# Fitting a minibinder to a DUF721 protein

Our starting design is a helical minibinder of 89 residues, and its target is a DUF721 domain-containing protein from Saganbacteria. Binder helices 1, 3 and 4 lie against a largely helical, leucine-rich stretch of the target, while the binder's N-terminal end reaches a target strand.

Target sequence: MTELLKNIFCDSKLLKCLNGVLLWEKVVNKKIAKHTQAVKILNKVLYVVADSSVWAQELNFLKREIIDKINKEANEILVKDIRFKVGGLD

Starting binder: SNEKRMKRLLERQFRIVKRIVEGYIEKKGDNSLRKALEDFEKLLKNGSASELLEKLLEMLAKIKPVSRELYKEIIKAMDEDFEEELENQ

A model of the two together, with the target as the first chain:
């Protein structure tokens, strides 16, 4: 992502949300990605659906590491917290 | 998974952008944005969600200096559609 394009992200809730959701897939391994779906970012909280309570619990223990990877890849503080819910994946 | 879901969302948003930009092109006779629409449309078939997002950002960056009114209309339409989509899920 070039520096020029980051100003456009700031203008749209959709674009910020899309960036965070796509970065989830990029920073977690494939096994985690298969059992999860990042849904949205609201007030720098990334909402993620996990397909089981075991996955939700395990990922909650790992969330600081994941947040750091997302923000490093984004080159900004995009996410401050991750909230996990158990549910079906689309 | 997320990749397919994001590509569907980006394709939906592109259709909104395309409709608004095509109206602008027709009204003003300004073809400067037509290639950007074509480039995005070609990428839909083989592009990753990340590539599509970057291309959308590039297109919006081209639109912003051309017309602030057009740009604001597009952003509003995209955000309204996105918020409605979240309410239906």
């Amino acid at each position: 992502m070039t520096e020029l394009l980051k100003n456009i992200f700031c203008d749209s809730k959709l674009l910020k949300c899309l960036n965070g959701v796509l970065l989830w897939e990029k920073v977690v391994n494939k096994k985690i990605a298969k059992h999860t779906q990042a849904v949205k970012i609201l007030n720098k909280v990334l909402y993620v659906v996990a397909d089981s309570s075991v996955w939700a619990q395990e990922l909650n223990f790992l969330k600081r590491e994941i947040i750091d990877k997302i923000n490093k890849e984004a080159n900004e503080i995009l996410v401050k917290d991750i909230r996990f819910k158990v549910g079906g994946l689309d | 998974s997320n990749e397919k879901r994001m590509k569907r969302l980006l394709e939906r948003q592109f259709r909104i952008v395309k409709r608004i930009v095509e109206g602008y092109i027709e009204k003003k006779g300004d073809n400067s944005l037509r290639k950007a629409l074509e480039d995005f449309e070609k990428l839909l078939k083989n592009g990753s969600a990340s590539e599509l997002l970057e291309k959308l950002l590039e297109m919006l960056a081209k639109i912003k200096p051309v017309s602030r009114e057009l740009y604001k209309e597009i952003i509003k339409a995209m955000d309204e559609d996105f918020e409605e989509e979240l309410e239906n899920q």

All structures and outcomes here are computed predictions, not laboratory measurements. Mutations are always in the binder, and each mutant is built from and compared with the best design so far, called the reference.

## Along helix 4

Binder Asp79 rests against target Ser12 and hydrogen-bonds to it and to the backbone of Lys13 and Leu14. Would you keep Asp79Trp or drop it? Drop it; predicted binding suffers badly. The mutant has no reliable placement on the target. Aspartate suits the exposed backbone NH groups at the start of a helix, and a bulky indole probably cannot take over that job.

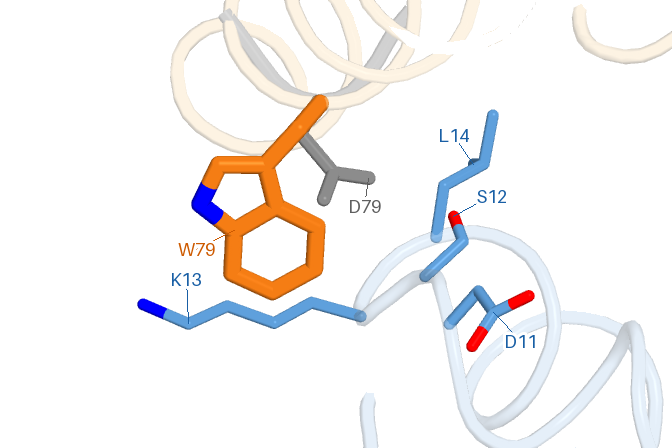
Asp79Trp beside target Asp11, Ser12, Lys13 and Leu14, with the old side chain gray, the new one orange and target residues blue. Each close-up shows one of several predicted models, with close polar atoms joined by dashes; the discussion ignores those that don't recur across predictions.

Binder Glu84 makes no lasting contact with the target. Is Glu84Arg a tighter or a looser binder than the reference? Neither; predicted affinity is about the same, and the reference stays. Binder Arg5 shifts from target Gln37 toward Val39, but Arg84 finds no partner, which may be why reversing its charge matters little.

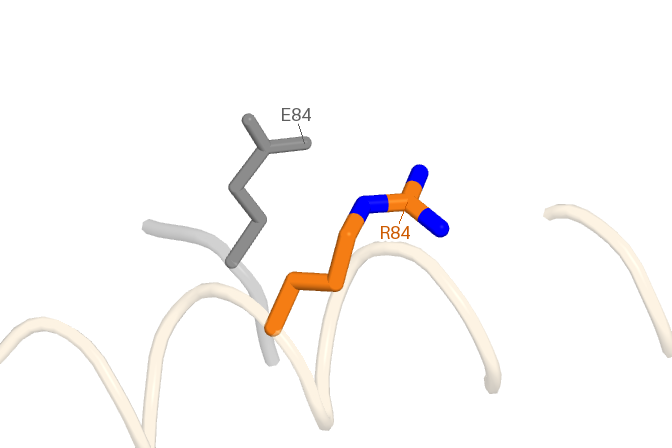
Glu84Arg, with no target residue near enough to draw.

## The hydrophobic face and its polar rim

Binder Leu9 touches target Leu18, Leu60 meets target Ile8, and Phe82 covers target Leu14 and Cys17. Is binding worse or better with Leu9Phe + Leu60Ser + Phe82Lys? Far worse, by prediction, and no trustworthy complex emerges. Making two hydrophobic contacts polar is a plausible cause, though the three effects cannot be separated.

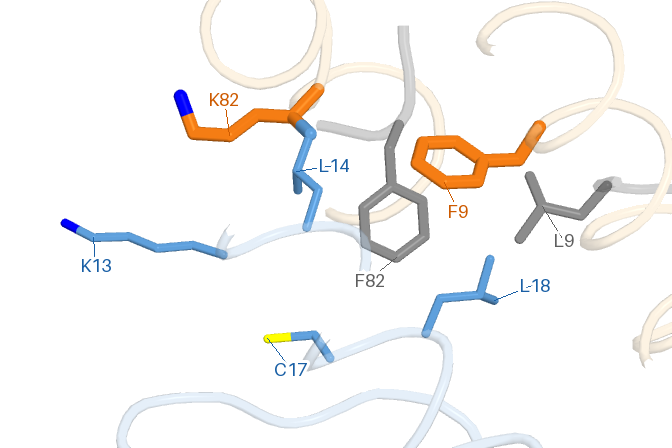
Phe82Lys and Leu9Phe with target Lys13, Leu14, Cys17 and Leu18.

Binder Tyr71 lies against target Ile8 and hydrogen-bonds to target Asp11, Leu86 grazes target Lys40, and Leu9 sits on target Leu18. Will Leu9Tyr + Tyr71Phe + Leu86Phe let the binder engage more strongly? No, it is predicted to engage much less strongly. Its position becomes uncertain, perhaps because of the missing hydroxyl at 71 or the added bulk elsewhere.

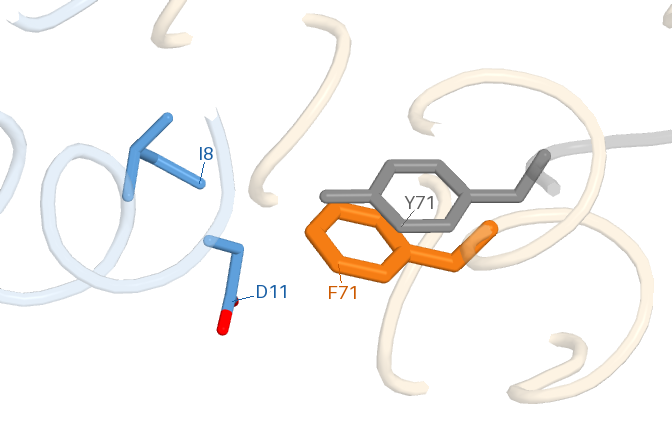
Tyr71Phe with target Ile8 and Asp11.

Return to binder Leu60, against target Ile8. Is Leu60Arg a gain-of-affinity mutation? No, it sharply reduces predicted affinity, leaving no convincing bound arrangement. A long, charged side chain is probably costly to bury among these nonpolar neighbours.

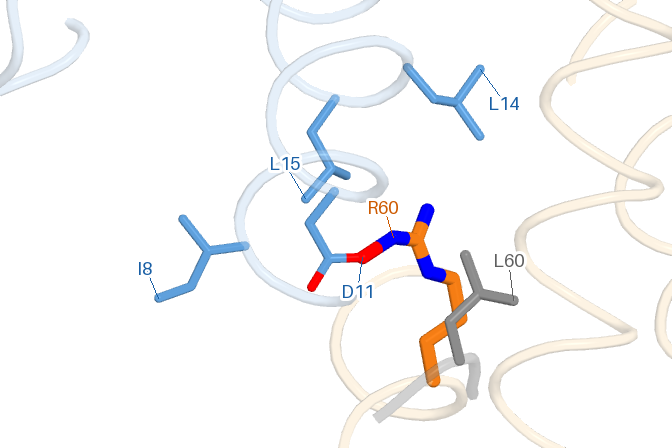
Leu60Arg with target Ile8, Asp11, Leu14 and Leu15.

Binder Arg5 touches target Gln37 and hydrogen-bonds to the target's Ala38 backbone. Leu10 meets target Leu18, and Phe82 meets target Leu14 and Cys17. Does Arg5Gly + Leu10Val + Phe82Leu compromise binding? Yes, modelled binding is weaker. Gly5 and Val10 lose their hold, Leu82 settles on target Lys13 and Leu14, and binder Glu83 loses its salt bridge to target Lys13. New contacts elsewhere apparently do not make up for the smaller side chains.

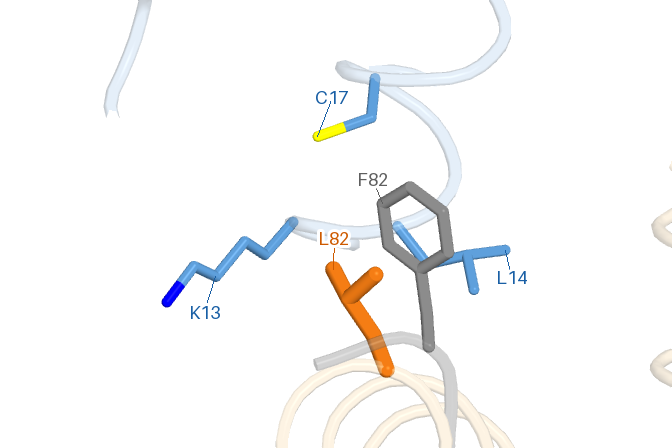
Phe82Leu with target Lys13, Leu14 and Cys17.

Binder Lys64 forms a salt bridge with target Asp11, Ile75 touches target Ser12, and Phe82 still covers target Leu14 and Cys17. Would you keep Lys64Asp + Ile75Met + Phe82Thr? Drop it; computed binding falls steeply, with no dependable fit to inspect. Repulsion between the two aspartates is one likely contributor, and the lost ring at 82 is another.

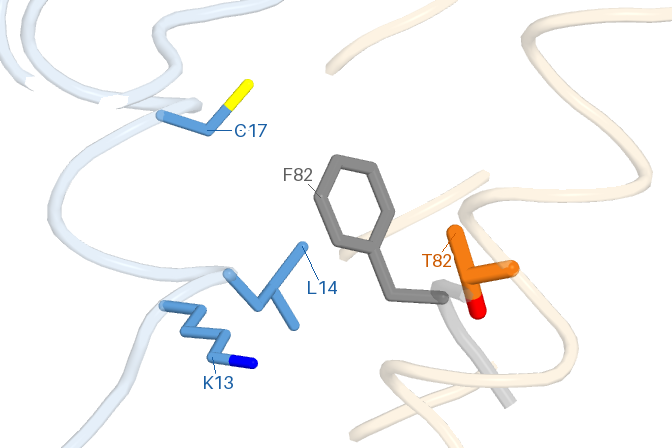
Phe82Thr with target Lys13, Leu14 and Cys17.

Binder Met6 spans target Leu18, Val21 and Leu22, Leu9 touches target Leu18, and Met59 has no regular target partner. Is Met6Ile + Leu9Ile + Met59Leu tighter or looser than the reference? Tighter, by prediction, and it becomes the new reference. Ile6 holds target Val21 and Leu22, Ile9 keeps target Leu18, and Arg5 gains a hydrogen bond to the target's Val39 backbone. Replacing flexible methionines may lower the cost of ordering side chains, but no single mutation can take the credit.

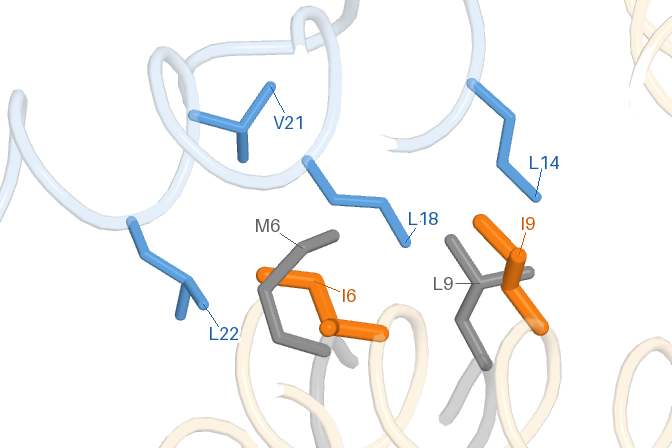
Met6Ile and Leu9Ile with target Leu14, Leu18, Val21 and Leu22.

Binder Leu53 nestles among target Phe9, Leu18 and Leu22, Tyr71 hydrogen-bonds to target Asp11, and Asp79 holds target Ser12 through Leu14. Is binding worse or better with Leu53Trp + Tyr71His + Asp79Gln? Predicted binding is much worse, and the complex cannot be modelled with confidence. Tryptophan may crowd its site while the other two mutations disturb hydrogen bonds.

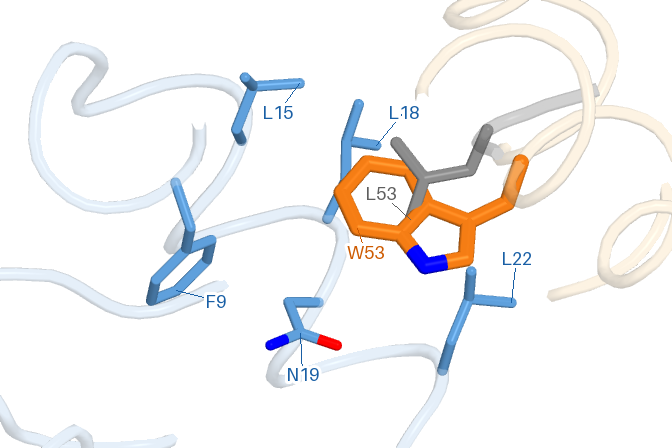
Leu53Trp with target Phe9, Leu15, Leu18, Asn19 and Leu22.

Now take binder Phe82 alone, on target Leu14 and Cys17. Will Phe82His let the binder engage more strongly? Yes, it is predicted to, and this mutant becomes the reference. His82 keeps both contacts and adds target Lys13. A compact, more polar ring plausibly suits this border between hydrophobic and charged surface.

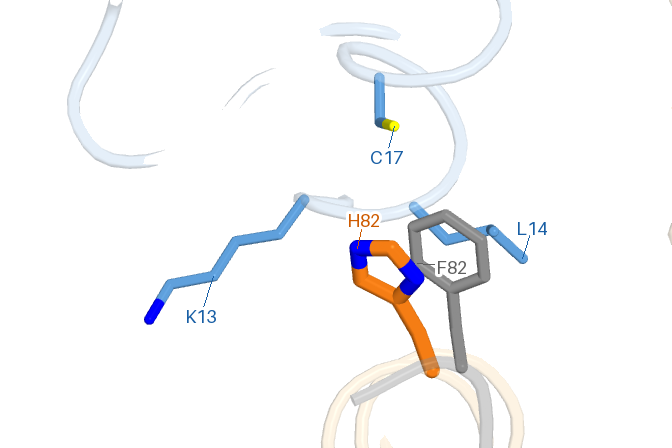
Phe82His with target Lys13, Leu14 and Cys17.

## The flanks and the chain ends

Binder Arg19 and Gly23 have no persistent target contact, and Ser50 only brushes target Leu22. Does Arg19Lys + Gly23Ala + Ser50Ala gain affinity? No, predicted affinity drops greatly. The new residues stay just as peripheral, while binder Asn2 loses a hydrogen bond to target Gln37 and His82 leaves target Cys17. These small shifts do not readily explain so large a loss.

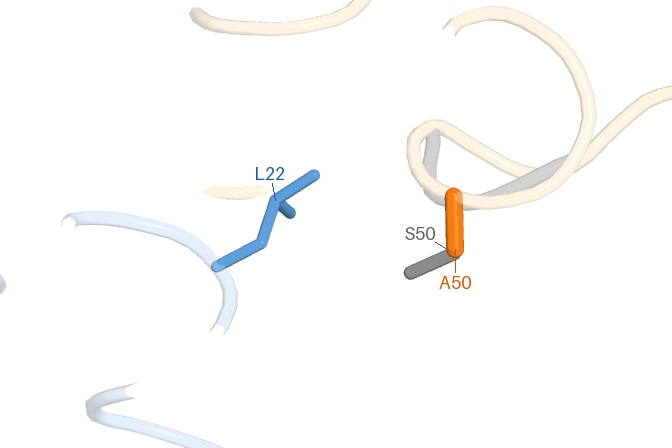
Ser50Ala with target Leu22.

Binder Ser1 skims target Gln37 and Asp90, Leu10 rests on target Leu18, and Leu86 now leans on target Lys40. Can you tell whether Ser1Asn + Leu10Ile + Leu86Ala compromises binding? It does in the prediction, and severely. Asn1 remains marginal, and Ile10 and Ala86 scarcely reach the old partners. Looser packing at those two sites may contribute.

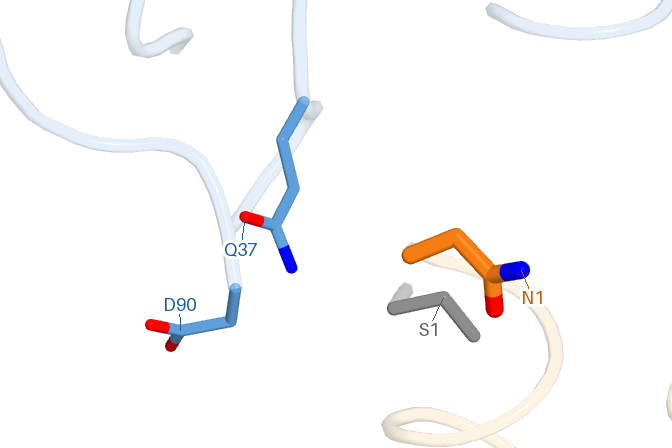
Ser1Asn with target Gln37 and Asp90.

Binder Asn2 hydrogen-bonds to the target's Glu25, Gln37 and Ala38 backbone. Would you keep Asn2Met or drop it? Drop it; binding is expected to suffer heavily. Met2 lies against target Val21, Gln37 and Val39 but makes none of those bonds, and binder Arg5 loses its bond to target Val39. Nonpolar contact seems a poor exchange for an amide that can pair with the strand.

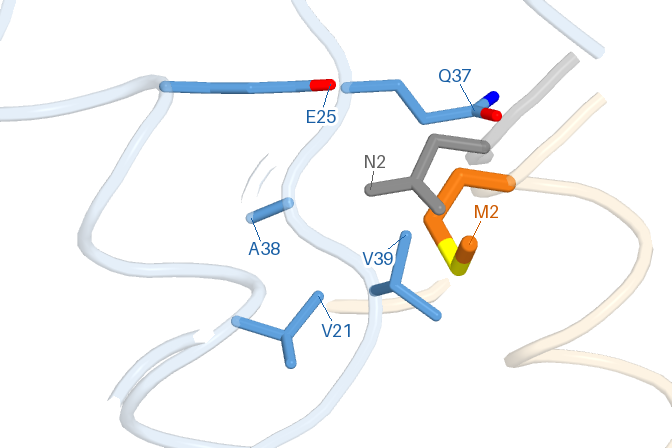
Asn2Met with target Val21, Glu25, Gln37, Ala38 and Val39.

Binder Ile9 touches target Leu18, Ser50 just reaches target Leu22, and His82 covers target Lys13, Leu14 and Cys17. Is Ile9Leu + Ser50Met + His82Trp a tighter or a looser binder? Far looser, as modelled. Leu9 keeps target Leu18 and Met50 now presses on target Leu22, while Trp82 retains only target Leu14 and Cys17. Losing target Lys13 may matter, but the contacts hardly account for the whole decline.

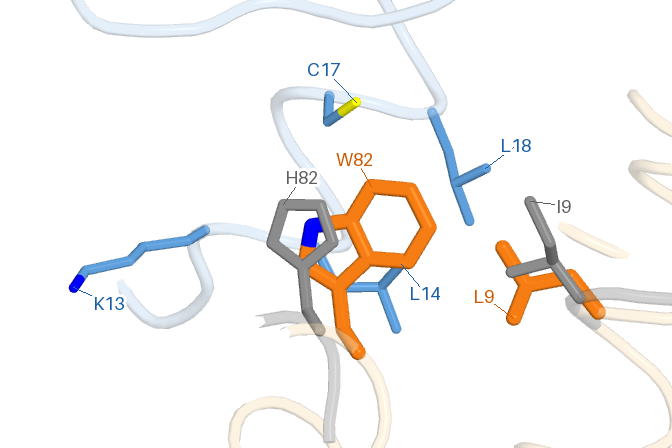
His82Trp and Ile9Leu with target Lys13, Leu14, Cys17 and Leu18.

Binder Tyr71 contacts target Ile8 and Asp11, while Leu86 and, faintly, Gln89 touch target Lys40. Is binding worse or better with Tyr71Phe + Leu86Pro + Gln89Lys? Computed binding is far worse. Phe71 keeps target Ile8 but loses the hydrogen bond to Asp11, Pro86 hardly reaches target Lys40, and Lys89 has no stable partner. The missing hydroxyl is a suspect, as is proline's tendency to break a helix.

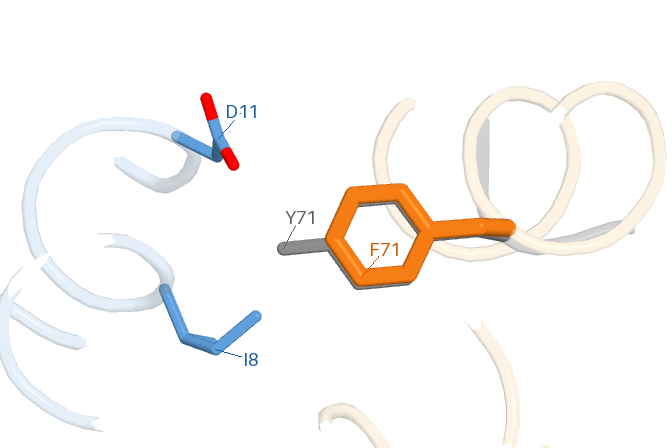
Tyr71Phe with target Ile8 and Asp11.

## Helices 1 and 3 against the target's leucines

Binder Gln13 lies on target Leu14, Ala49 grazes target Leu22, and Leu53 contacts target Phe9, Leu18 and Leu22. Will Gln13Val + Ala49Ile + Leu53Ile let the binder engage more strongly? Yes, predicted binding strengthens, and this is the new reference. Val13 keeps target Leu14, Ile49 stays marginal, and Ile53 holds target Leu18 and Leu22. Binder Leu60 gains target Leu15, and the hydrogen bonds to the target strand rearrange. A nonpolar partner for target Leu14 may help, though that mutation is not tested alone.

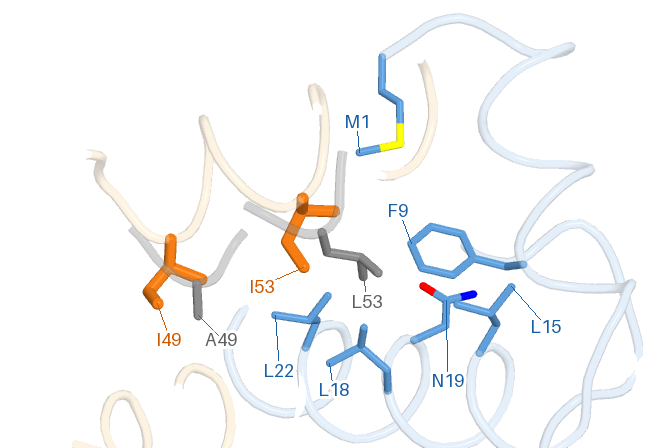
Leu53Ile and Ala49Ile with target Met1, Phe9, Leu15, Leu18, Asn19 and Leu22.

Binder Leu57 reaches target Met1, Leu5, Ile8 and Phe9, with Val13 and Ile53 placed as just described. Does Val13Ala + Ile53Leu + Leu57Asn gain affinity? No, it greatly reduces predicted affinity. Asn57 retains only target Ile8, Ala13 scarcely meets target Leu14, and Leu53 sits on target Leu18 and Asn19. A polar amide in so hydrophobic a site is a likely cause, alongside the shorter side chain at 13.

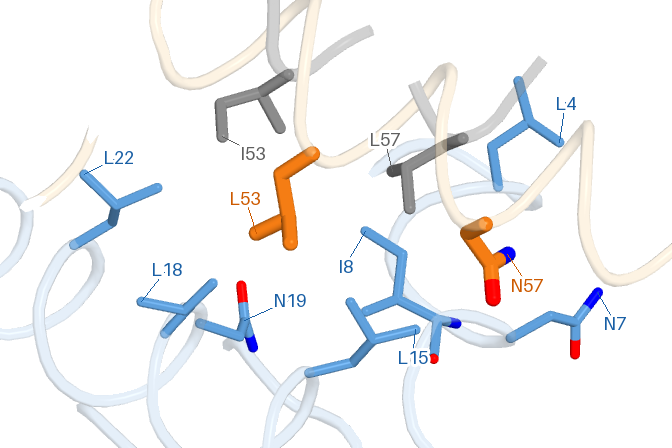
Leu57Asn and Ile53Leu with target residues including Ile8, Leu15, Leu18, Asn19 and Leu22.

## The whole interface

The best design carries Met6Ile + Leu9Ile + Gln13Val + Ala49Ile + Leu53Ile + Met59Leu + Phe82His. It is predicted to bind far better than the start, and its interface is modelled with confidence.

Final binder: SNEKRIKRILERVFRIVKRIVEGYIEKKGDNSLRKALEDFEKLLKNGSISELIEKLLELLAKIKPVSRELYKEIIKAMDEDHEEELENQ

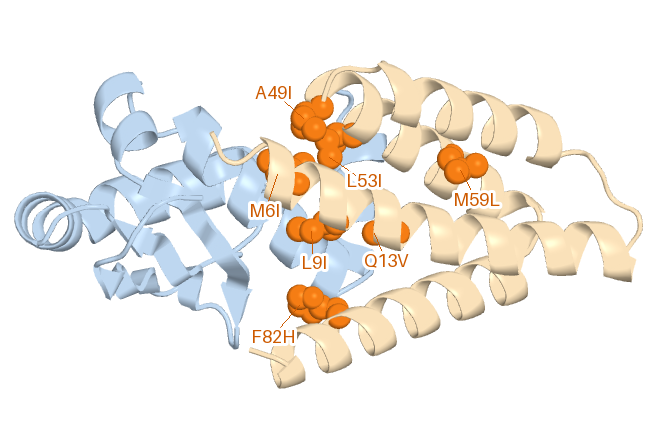
The final complex, with the target pale blue, the binder pale orange and side chains that differ from the start as orange spheres.

So what does this target want? The predictions favor medium-sized aliphatic side chains over its hydrophobic helices: binder Ile6, Ile9, Val13 and Ile53 against target Leu14, Leu18, Val21 and Leu22, and binder Leu57 and Leu60 around target Ile8.

At the rim they favor specific polar partners. Binder Asn2 pairs with the target strand, Lys64 and Tyr71 with target Asp11, Asp79 with target Ser12 and the backbone that follows, and Glu83 with target Lys13. At binder position 82, histidine is preferred to phenylalanine.

Single mutations argue most clearly against methionine at 2, arginine at 60 and tryptophan at 79. With less certainty, the combined mutants warn against making the hydrophobic face polar or removing the partners of target Asp11. Even mild changes at the periphery can carry a large predicted cost.